# Substitutions in a minibinder against a BolA family protein

An exposed strand edge offers backbone hydrogen bonds, while the helices beside it mix greasy, polar and charged side chains. A binder must negotiate both at this site on a BolA family transcriptional regulator from Acetobacteraceae. Every structure and binding outcome here comes from computational prediction, not measurement.

Target sequence: MNNNSTRADRIREILERELAPTHLEIHDDSARHAHHASAKALGQGGETHFNVAVTSARFDGLGRIARHRLVNTLLAPEFESGLHALSLVLEAEESV

Starting binder, 94 residues: MLKELLEKAKKKYGNENFKLDVYEEDGYYVLSIIKISDPNKLYKVEVTDKKIKISWWKDKNDPSTGREFSSPVSGPEYEEVIKDAVEWILEELN

In silico complex, binder last:
């Protein structure tokens, strides 16, 4: 096993630091998607598809798209280095 | 209906600077958005009855530049979510 940080580790670090979540789940779903694209399409590499669930007071008062904008901004470096897709569940501590 | 909400957004936000089209693809209703002065960048707002997906390409002719995110959406939220997504995309393209 490589000792370099994984993308999941970096996503967790960023989200914990920036959002102080009360609930955080991160699942690398890349193997399921690589199987569908295994006809030797580009992008066989791992760490490309993640399911992320976050509950954070930092989302309080933000509409759904604003929550996605915030997370997209926080994870921009990962999108630049190979993150392809996020499936997001982003919940506030207080509903509007 | 979802397609009608995308057509409403196309009508509201389309102008001489932005080309918007509505169609169906792969089980989604799709609103595509291109800034006419930068036509290689492409955004799509894609919806089903359960979720929204936003996809973007820095260069629509290079599939490796494509990115996406998705999340579940309930029926009452769709009109506002679509409006907010389109407004965000237009802001990003400006």
């Amino acid at each position: 096993m490589n000792n370099n940080s994984t993308r999941a580790d970096r996503i967790r670090e960023i989200l914990e630091r920036e959002l102080a979540p009360t609930h955080l789940e991160i699942h690398d779903d890349s193997a399921r998607h690589a199987h569908h694209a295994s006809a030797k399409a580009l992008g066989q590499g791992g760490e490309t598809h993640f399911n992320v669930a976050v509950t954070s007071a930092r989302f309080d008062g933000l509409g759904r798209i604003a929550r996605h904008r915030l997370v997209n901004t926080l994870l921009a470096p990962e999108f630049e280095s190979g993150l392809h897709a996020l499936s997001l569940v982003l919940e506030a501590e207080e509903s509007v | 209906m979802l397609k009608e909400l995308l057509e409403k957004a196309k009508k509201k936000y389309g102008n001489e600077n932005f080309k918007l089209d509505v169609y169906e693809e792969d089980g989604y209703y799709v609103l595509s958005i291109i800034k006419i002065s930068d036509p290689n960048k492409l955004y799509k707002v894609e919806v089903t009855d359960k979720k929204i997906k936003i996809s973007w390409w820095k260069d629509k002719n290079d599939p490796s530049t494509g990115r996406e995110f998705s999340s579940p959406v309930s029926g009452p939220e769709y009109e506002e979510v679509i409006k907010d997504a389109v407004e965000w995309i237009l802001e990003e393209l400006n």

Each candidate is made from and compared with the working design, the best so far.

## D84P

What happens when proline replaces Asp84 in the binder's second helix?

Result: D84P is predicted to stabilize the complex and is carried forward. Both residues rest against target Ile65, but proline is uncharged and may suit that hydrocarbon better. Binder Trp88 also gains contact with target His68, while binder Val81 leaves Ile65.

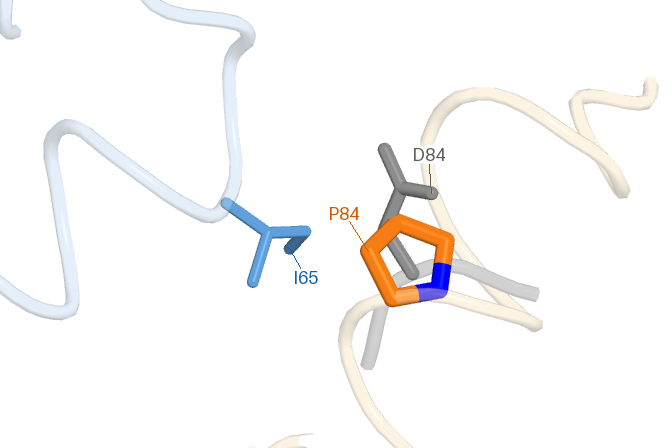
D84P beside target Ile65, with the old side chain gray, the new one orange and target residues blue. Throughout, dashed lines are the polar contacts of just the one model drawn; a bond that most other predictions lack is treated as absent in the text.

## S70L

How does leucine compare with Ser70 in the binder's fifth strand?

Result: The candidate ranks about level, so serine stays. Either residue pairs with target Leu86 and Leu88 through backbone hydrogen bonds, which probably explains the tolerance.

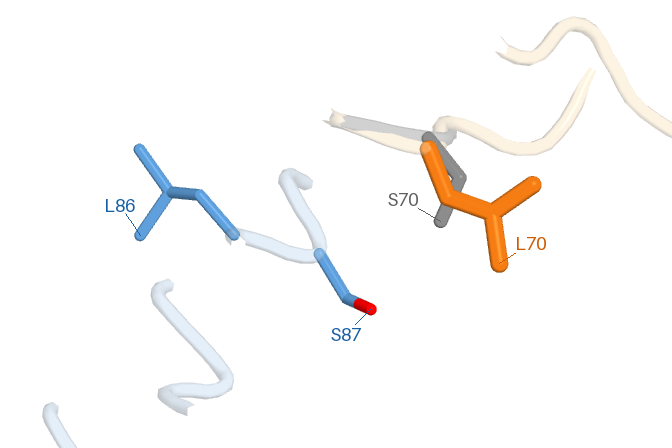
S70L near target Leu86 and Ser87.

## S70F and W88R

What follows from phenylalanine at binder position 70 plus arginine at 88, in the second helix?

Result: The pair ranks far lower and is dropped. No reliable binding arrangement emerges. Losing Trp88, which covered target Ile65, His68, Arg69 and Asn72, is a plausible cause, but the two effects cannot be separated.

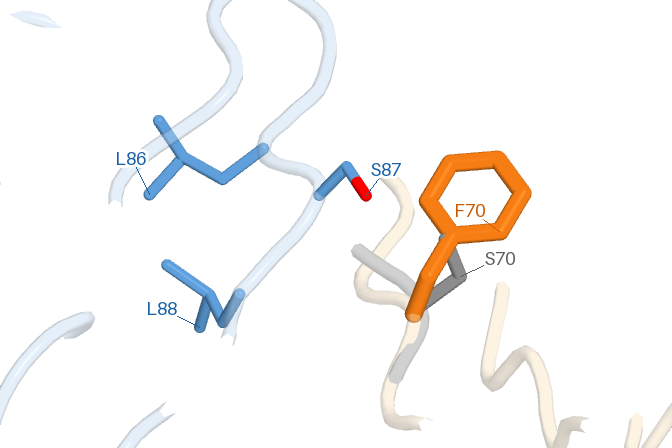
S70F with target Leu86, Ser87 and Leu88.

## W88F

What does phenylalanine do in place of binder Trp88?

Result: W88F greatly underperforms in silico, and tryptophan stays. The smaller ring retains target Arg69 but loses Ile65, His68 and Asn72, suggesting that this helix face needs tryptophan's breadth.

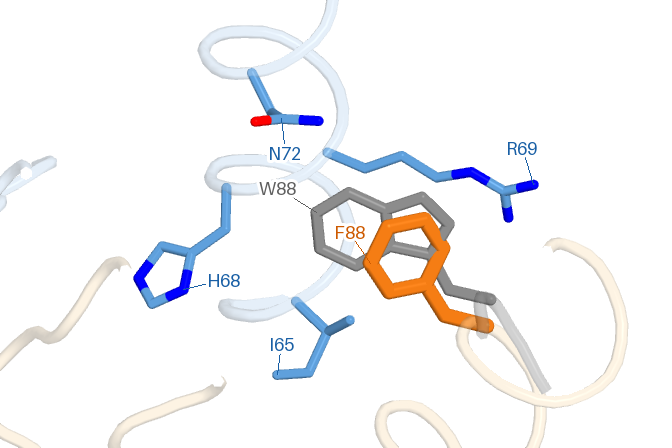
W88F facing target Ile65, His68, Arg69 and Asn72.

## L5K and E68H

How does the binder fare with lysine at 5, in its first helix, and histidine at 68, in its fifth strand?

Result: This candidate ranks higher and becomes the working design. Position 5 has no consistent target contact before or after. Binder His68, like the glutamate, pairs with the backbone of target His84 and Leu86 and touches Ala85. These unchanged contacts do not explain the gain, and neither substitution can be credited alone.

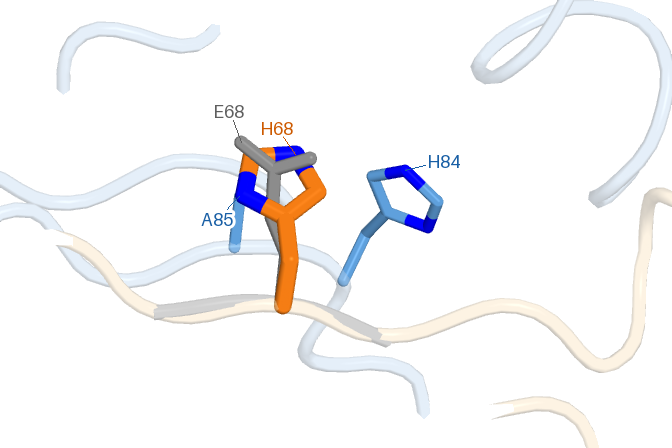
E68H beside target His84 and Ala85.

## K58R

What is the effect of exchanging Lys58, in a binder loop, for arginine?

Result: The ranking hardly moves, and lysine remains. Both form a salt bridge with target Glu80, so either positive group seems to serve.

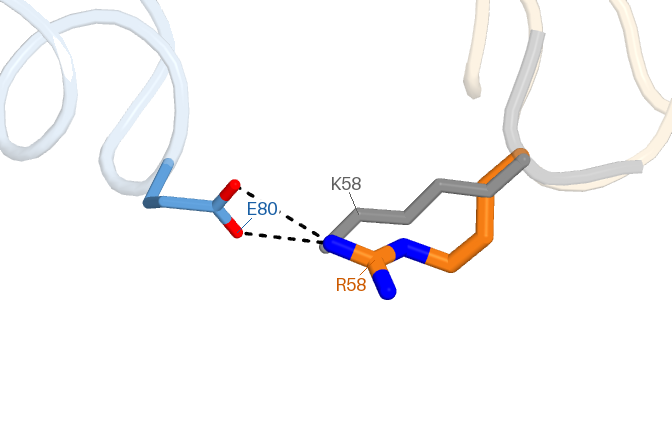
K58R opposite target Glu80.

## P84M

What if methionine takes over from binder Pro84?

Result: P84M is predicted to destabilize the complex strongly and is discarded. Methionine still touches target Ile65, binder Val81 rejoins that residue, and binder Glu77 gains a salt bridge to target Arg64. The contacts leave the loss unexplained, though proline's compact, rigid ring may matter beyond being nonpolar.

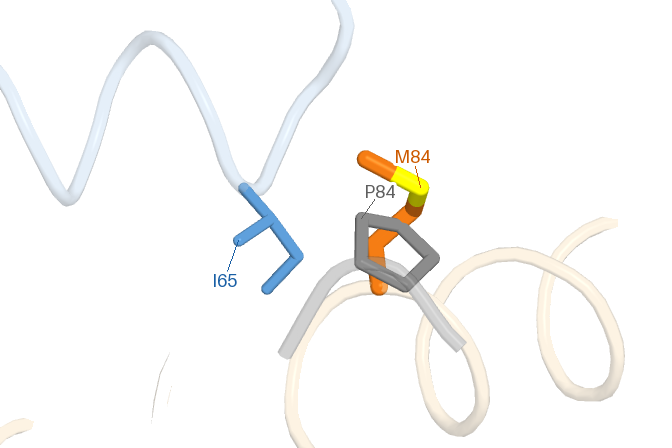
P84M next to target Ile65.

## S71Q

How does glutamine perform in place of Ser71 on the binder's fifth strand?

Result: It ranks far lower, so serine is retained. Serine hydrogen-bonds to target His68 and nestles against His68 and Leu88. Glutamine keeps that bond and adds one to the backbone of target Arg64, but loses the packing. A close fit may count for more here than an extra bond.

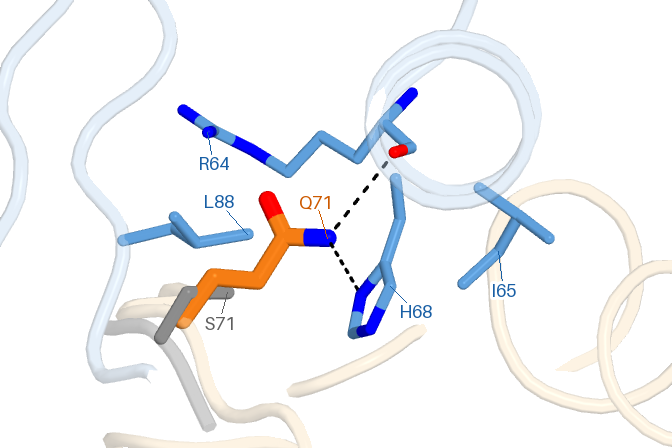
S71Q among target Arg64, Ile65, His68 and Leu88.

## S70I and W88I

What comes of placing isoleucine at both binder positions 70 and 88?

Result: The candidate underperforms by a wide margin in silico and is set aside. Position 70 keeps its backbone pairing. Ile88 reaches target Ile65 and Arg69 but misses His68 and Asn72, and a new salt bridge from binder Glu92 to Arg69 does not rescue it. Given W88F, reduced coverage is the likelier cause, although S70I may contribute.

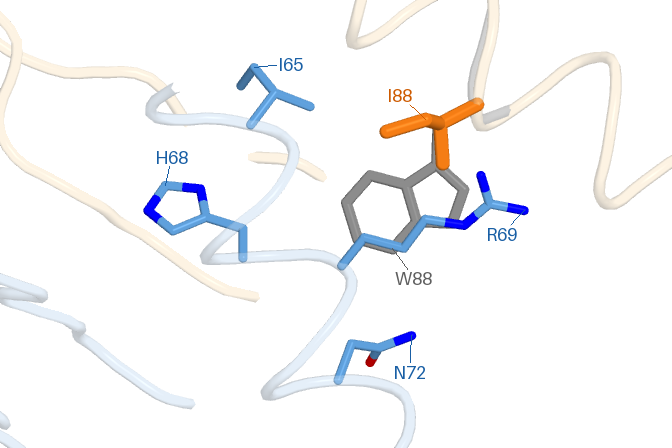
W88I facing target Ile65, His68, Arg69 and Asn72.

## R67E and S70T

How do glutamate at 67 and threonine at 70, both on the binder's fifth strand, affect the complex?

Result: Together they are predicted to destabilize it sharply, and neither is kept. Glu67 still lies against target Phe79 and His84 but loses arginine's hydrogen bonds to the backbone of Phe79 and Leu83. Thr70 preserves the pairing and adds a bond to target Ser87. A carboxylate cannot donate hydrogen bonds to backbone carbonyls, so R67E is a suspect, though it is not isolated.

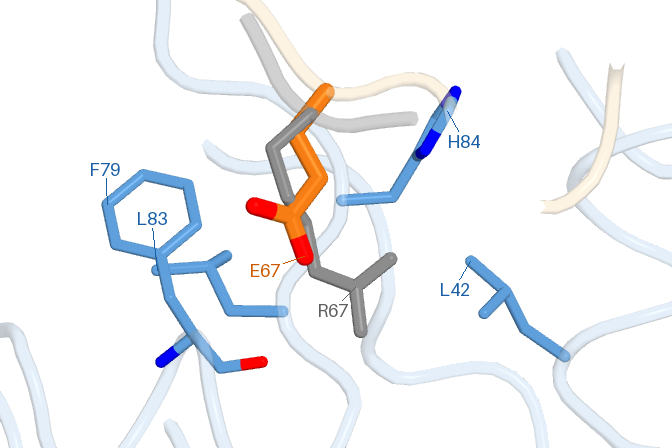
R67E with target Leu42, Phe79, Leu83 and His84.

## F69Q

What happens when Phe69, midway along the same binder strand, becomes glutamine?

Result: F69Q outperforms the working design in silico and is adopted. Phenylalanine lay against target His68, Asn72, Leu86 and Leu88. Glutamine still touches the last three, and hydrogen-bonds to Asn72 and to the side chain and backbone of His68. Its amide apparently satisfies polar groups that the ring could only cover.

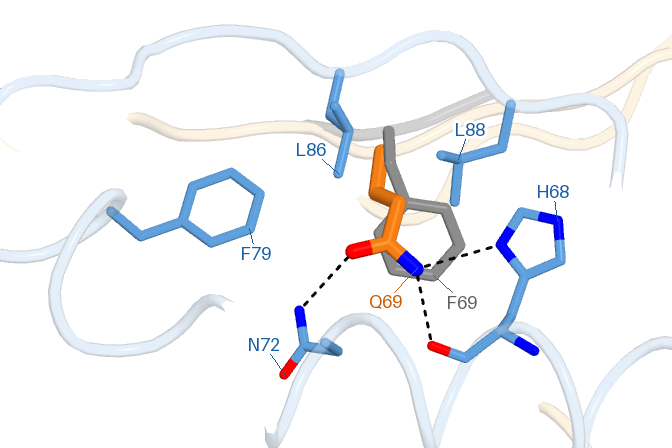
F69Q among target His68, Asn72, Phe79, Leu86 and Leu88.

## P63I and R67F

What do isoleucine at binder loop position 63 and phenylalanine at 67 do together?

Result: They rank lower and are not carried forward. Pro63 grazed target Leu42, whereas isoleucine finds no lasting partner. Phe67 stays against target Phe79 and His84 without arginine's hydrogen bonds, and binder Gln69 loses its packing against target Asn72. Either substitution could contribute.

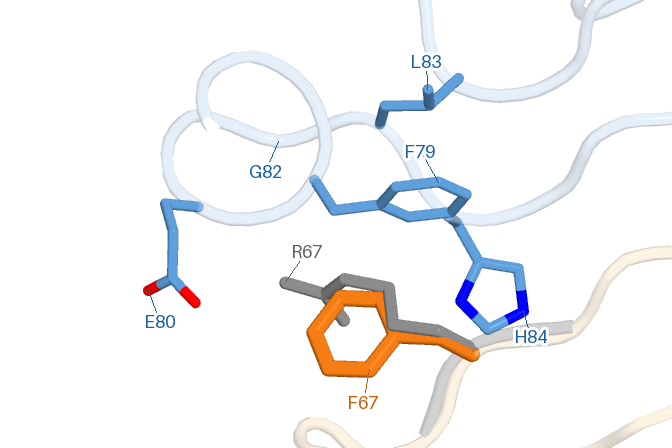
R67F near target Phe79, Glu80, Gly82, Leu83 and His84.

## R67S

How does a small serine compare with binder Arg67?

Result: Predicted stability is essentially unchanged, and arginine stays. Serine touches target Phe79 and His84 and keeps the hydrogen bond to the Leu83 backbone. The bond to the Phe79 backbone therefore appears dispensable.

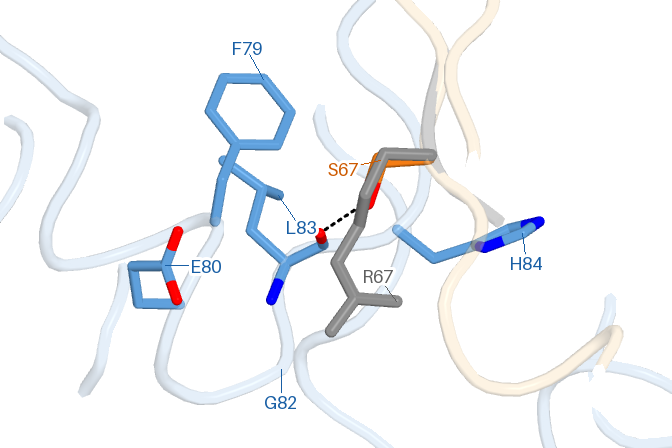
R67S near target Phe79, Glu80, Gly82, Leu83 and His84.

## G66Q

What if Gly66, on the binder's fifth strand, becomes glutamine?

Result: The two designs rank about equally, leaving glycine in place. Glutamine preserves the backbone hydrogen bond to target His84 and adds side-chain bonds to Ser38 and His84. These may simply replace bonds to water.

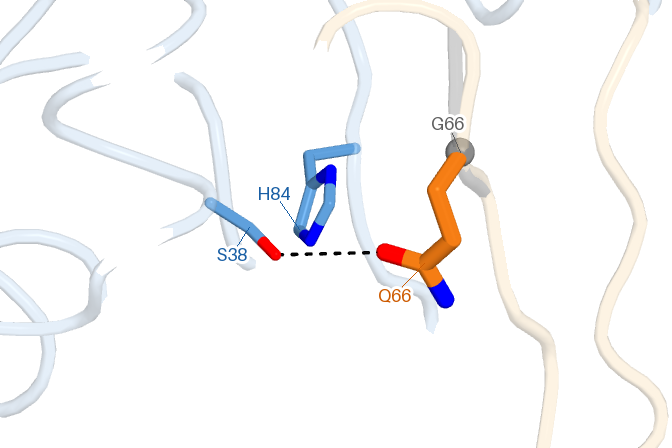
G66Q with target Ser38 and His84.

## R67F

How does phenylalanine at binder position 67 fare on its own?

Result: R67F underperforms in silico and is rejected. Contact with target Phe79 and His84 survives, but the bonds to the Phe79 and Leu83 backbone vanish, as does binder Gln69's packing against target Asn72. Since serine is tolerated, a hydrogen-bond donor for Leu83 seems more important than bulk.

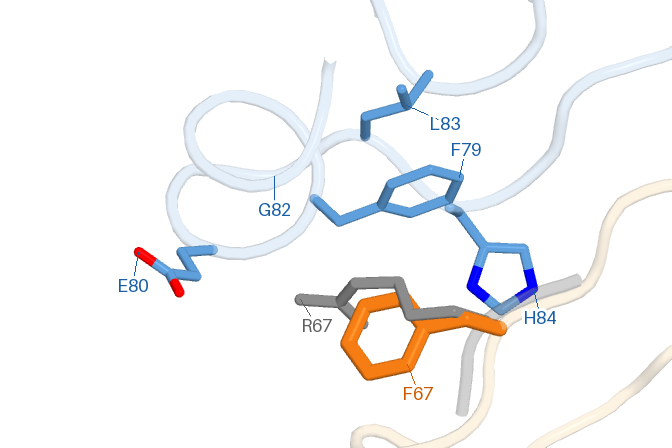
R67F alone, beside target Phe79, Glu80, Gly82, Leu83 and His84.

## S70E

What does a negatively charged glutamate do in place of binder Ser70?

Result: It performs about the same in silico, so the working design stands. Backbone pairing with target Leu86 and Leu88 persists. Glutamate also touches and hydrogen-bonds to target Ser87, while binder Gln69 loses packing against target Asn72, possibly offsetting that gain.

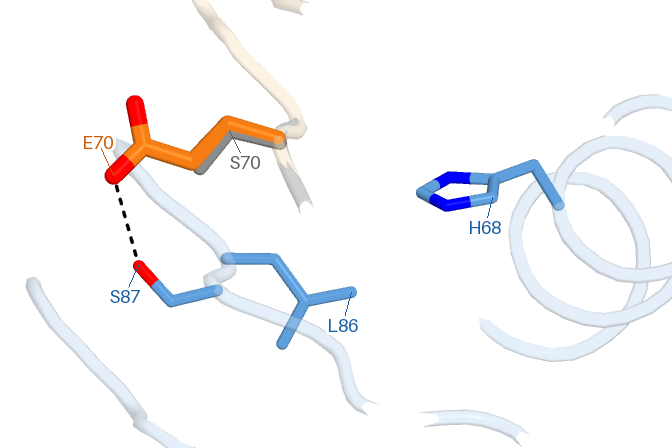
S70E near target His68, Leu86 and Ser87.

## What this target wants from a binder

The best design overall carries L5K, E68H, F69Q and D84P. It ranks far higher than the start, and its interface is predicted with confidence.

Final sequence: MLKEKLEKAKKKYGNENFKLDVYEEDGYYVLSIIKISDPNKLYKVEVTDKKIKISWWKDKNDPSTGRHQSSPVSGPEYEEVIKPAVEWILEELN

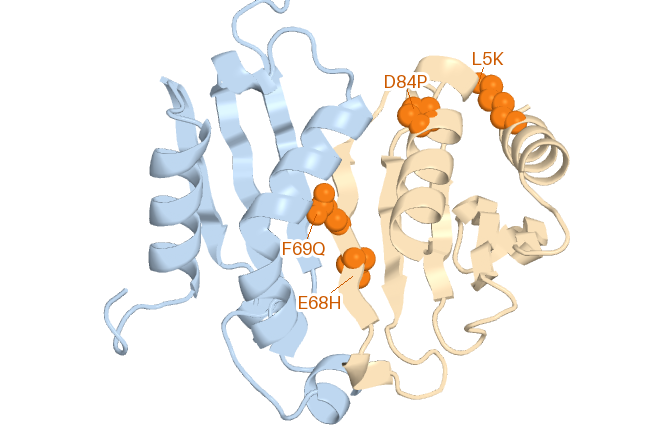
The final complex, with the target pale blue, the binder pale orange and side chains that differ from the start as orange spheres.

The predictions favor a binder strand whose positions 68 and 70 pair with the backbone of target His84, Leu86 and Leu88. Serine, leucine and glutamate all serve at 70, while histidine at 68 is supported only alongside Lys5. The strand does best with a donor at 67, arginine or serine, for the target Leu83 backbone, glutamine at 69 for target His68 and Asn72, and a small serine at 71.

On the binder's helix, they favor proline at 84 against target Ile65 and a broad tryptophan at 88 spanning Ile65, His68, Arg69 and Asn72. Salt bridges join binder Glu91 to target Arg69, and lysine or arginine at binder position 58 to target Glu80.

The predictions argue against shrinking binder Trp88, methionine at 84, glutamine at 71, and side chains at 67 that cannot donate a hydrogen bond.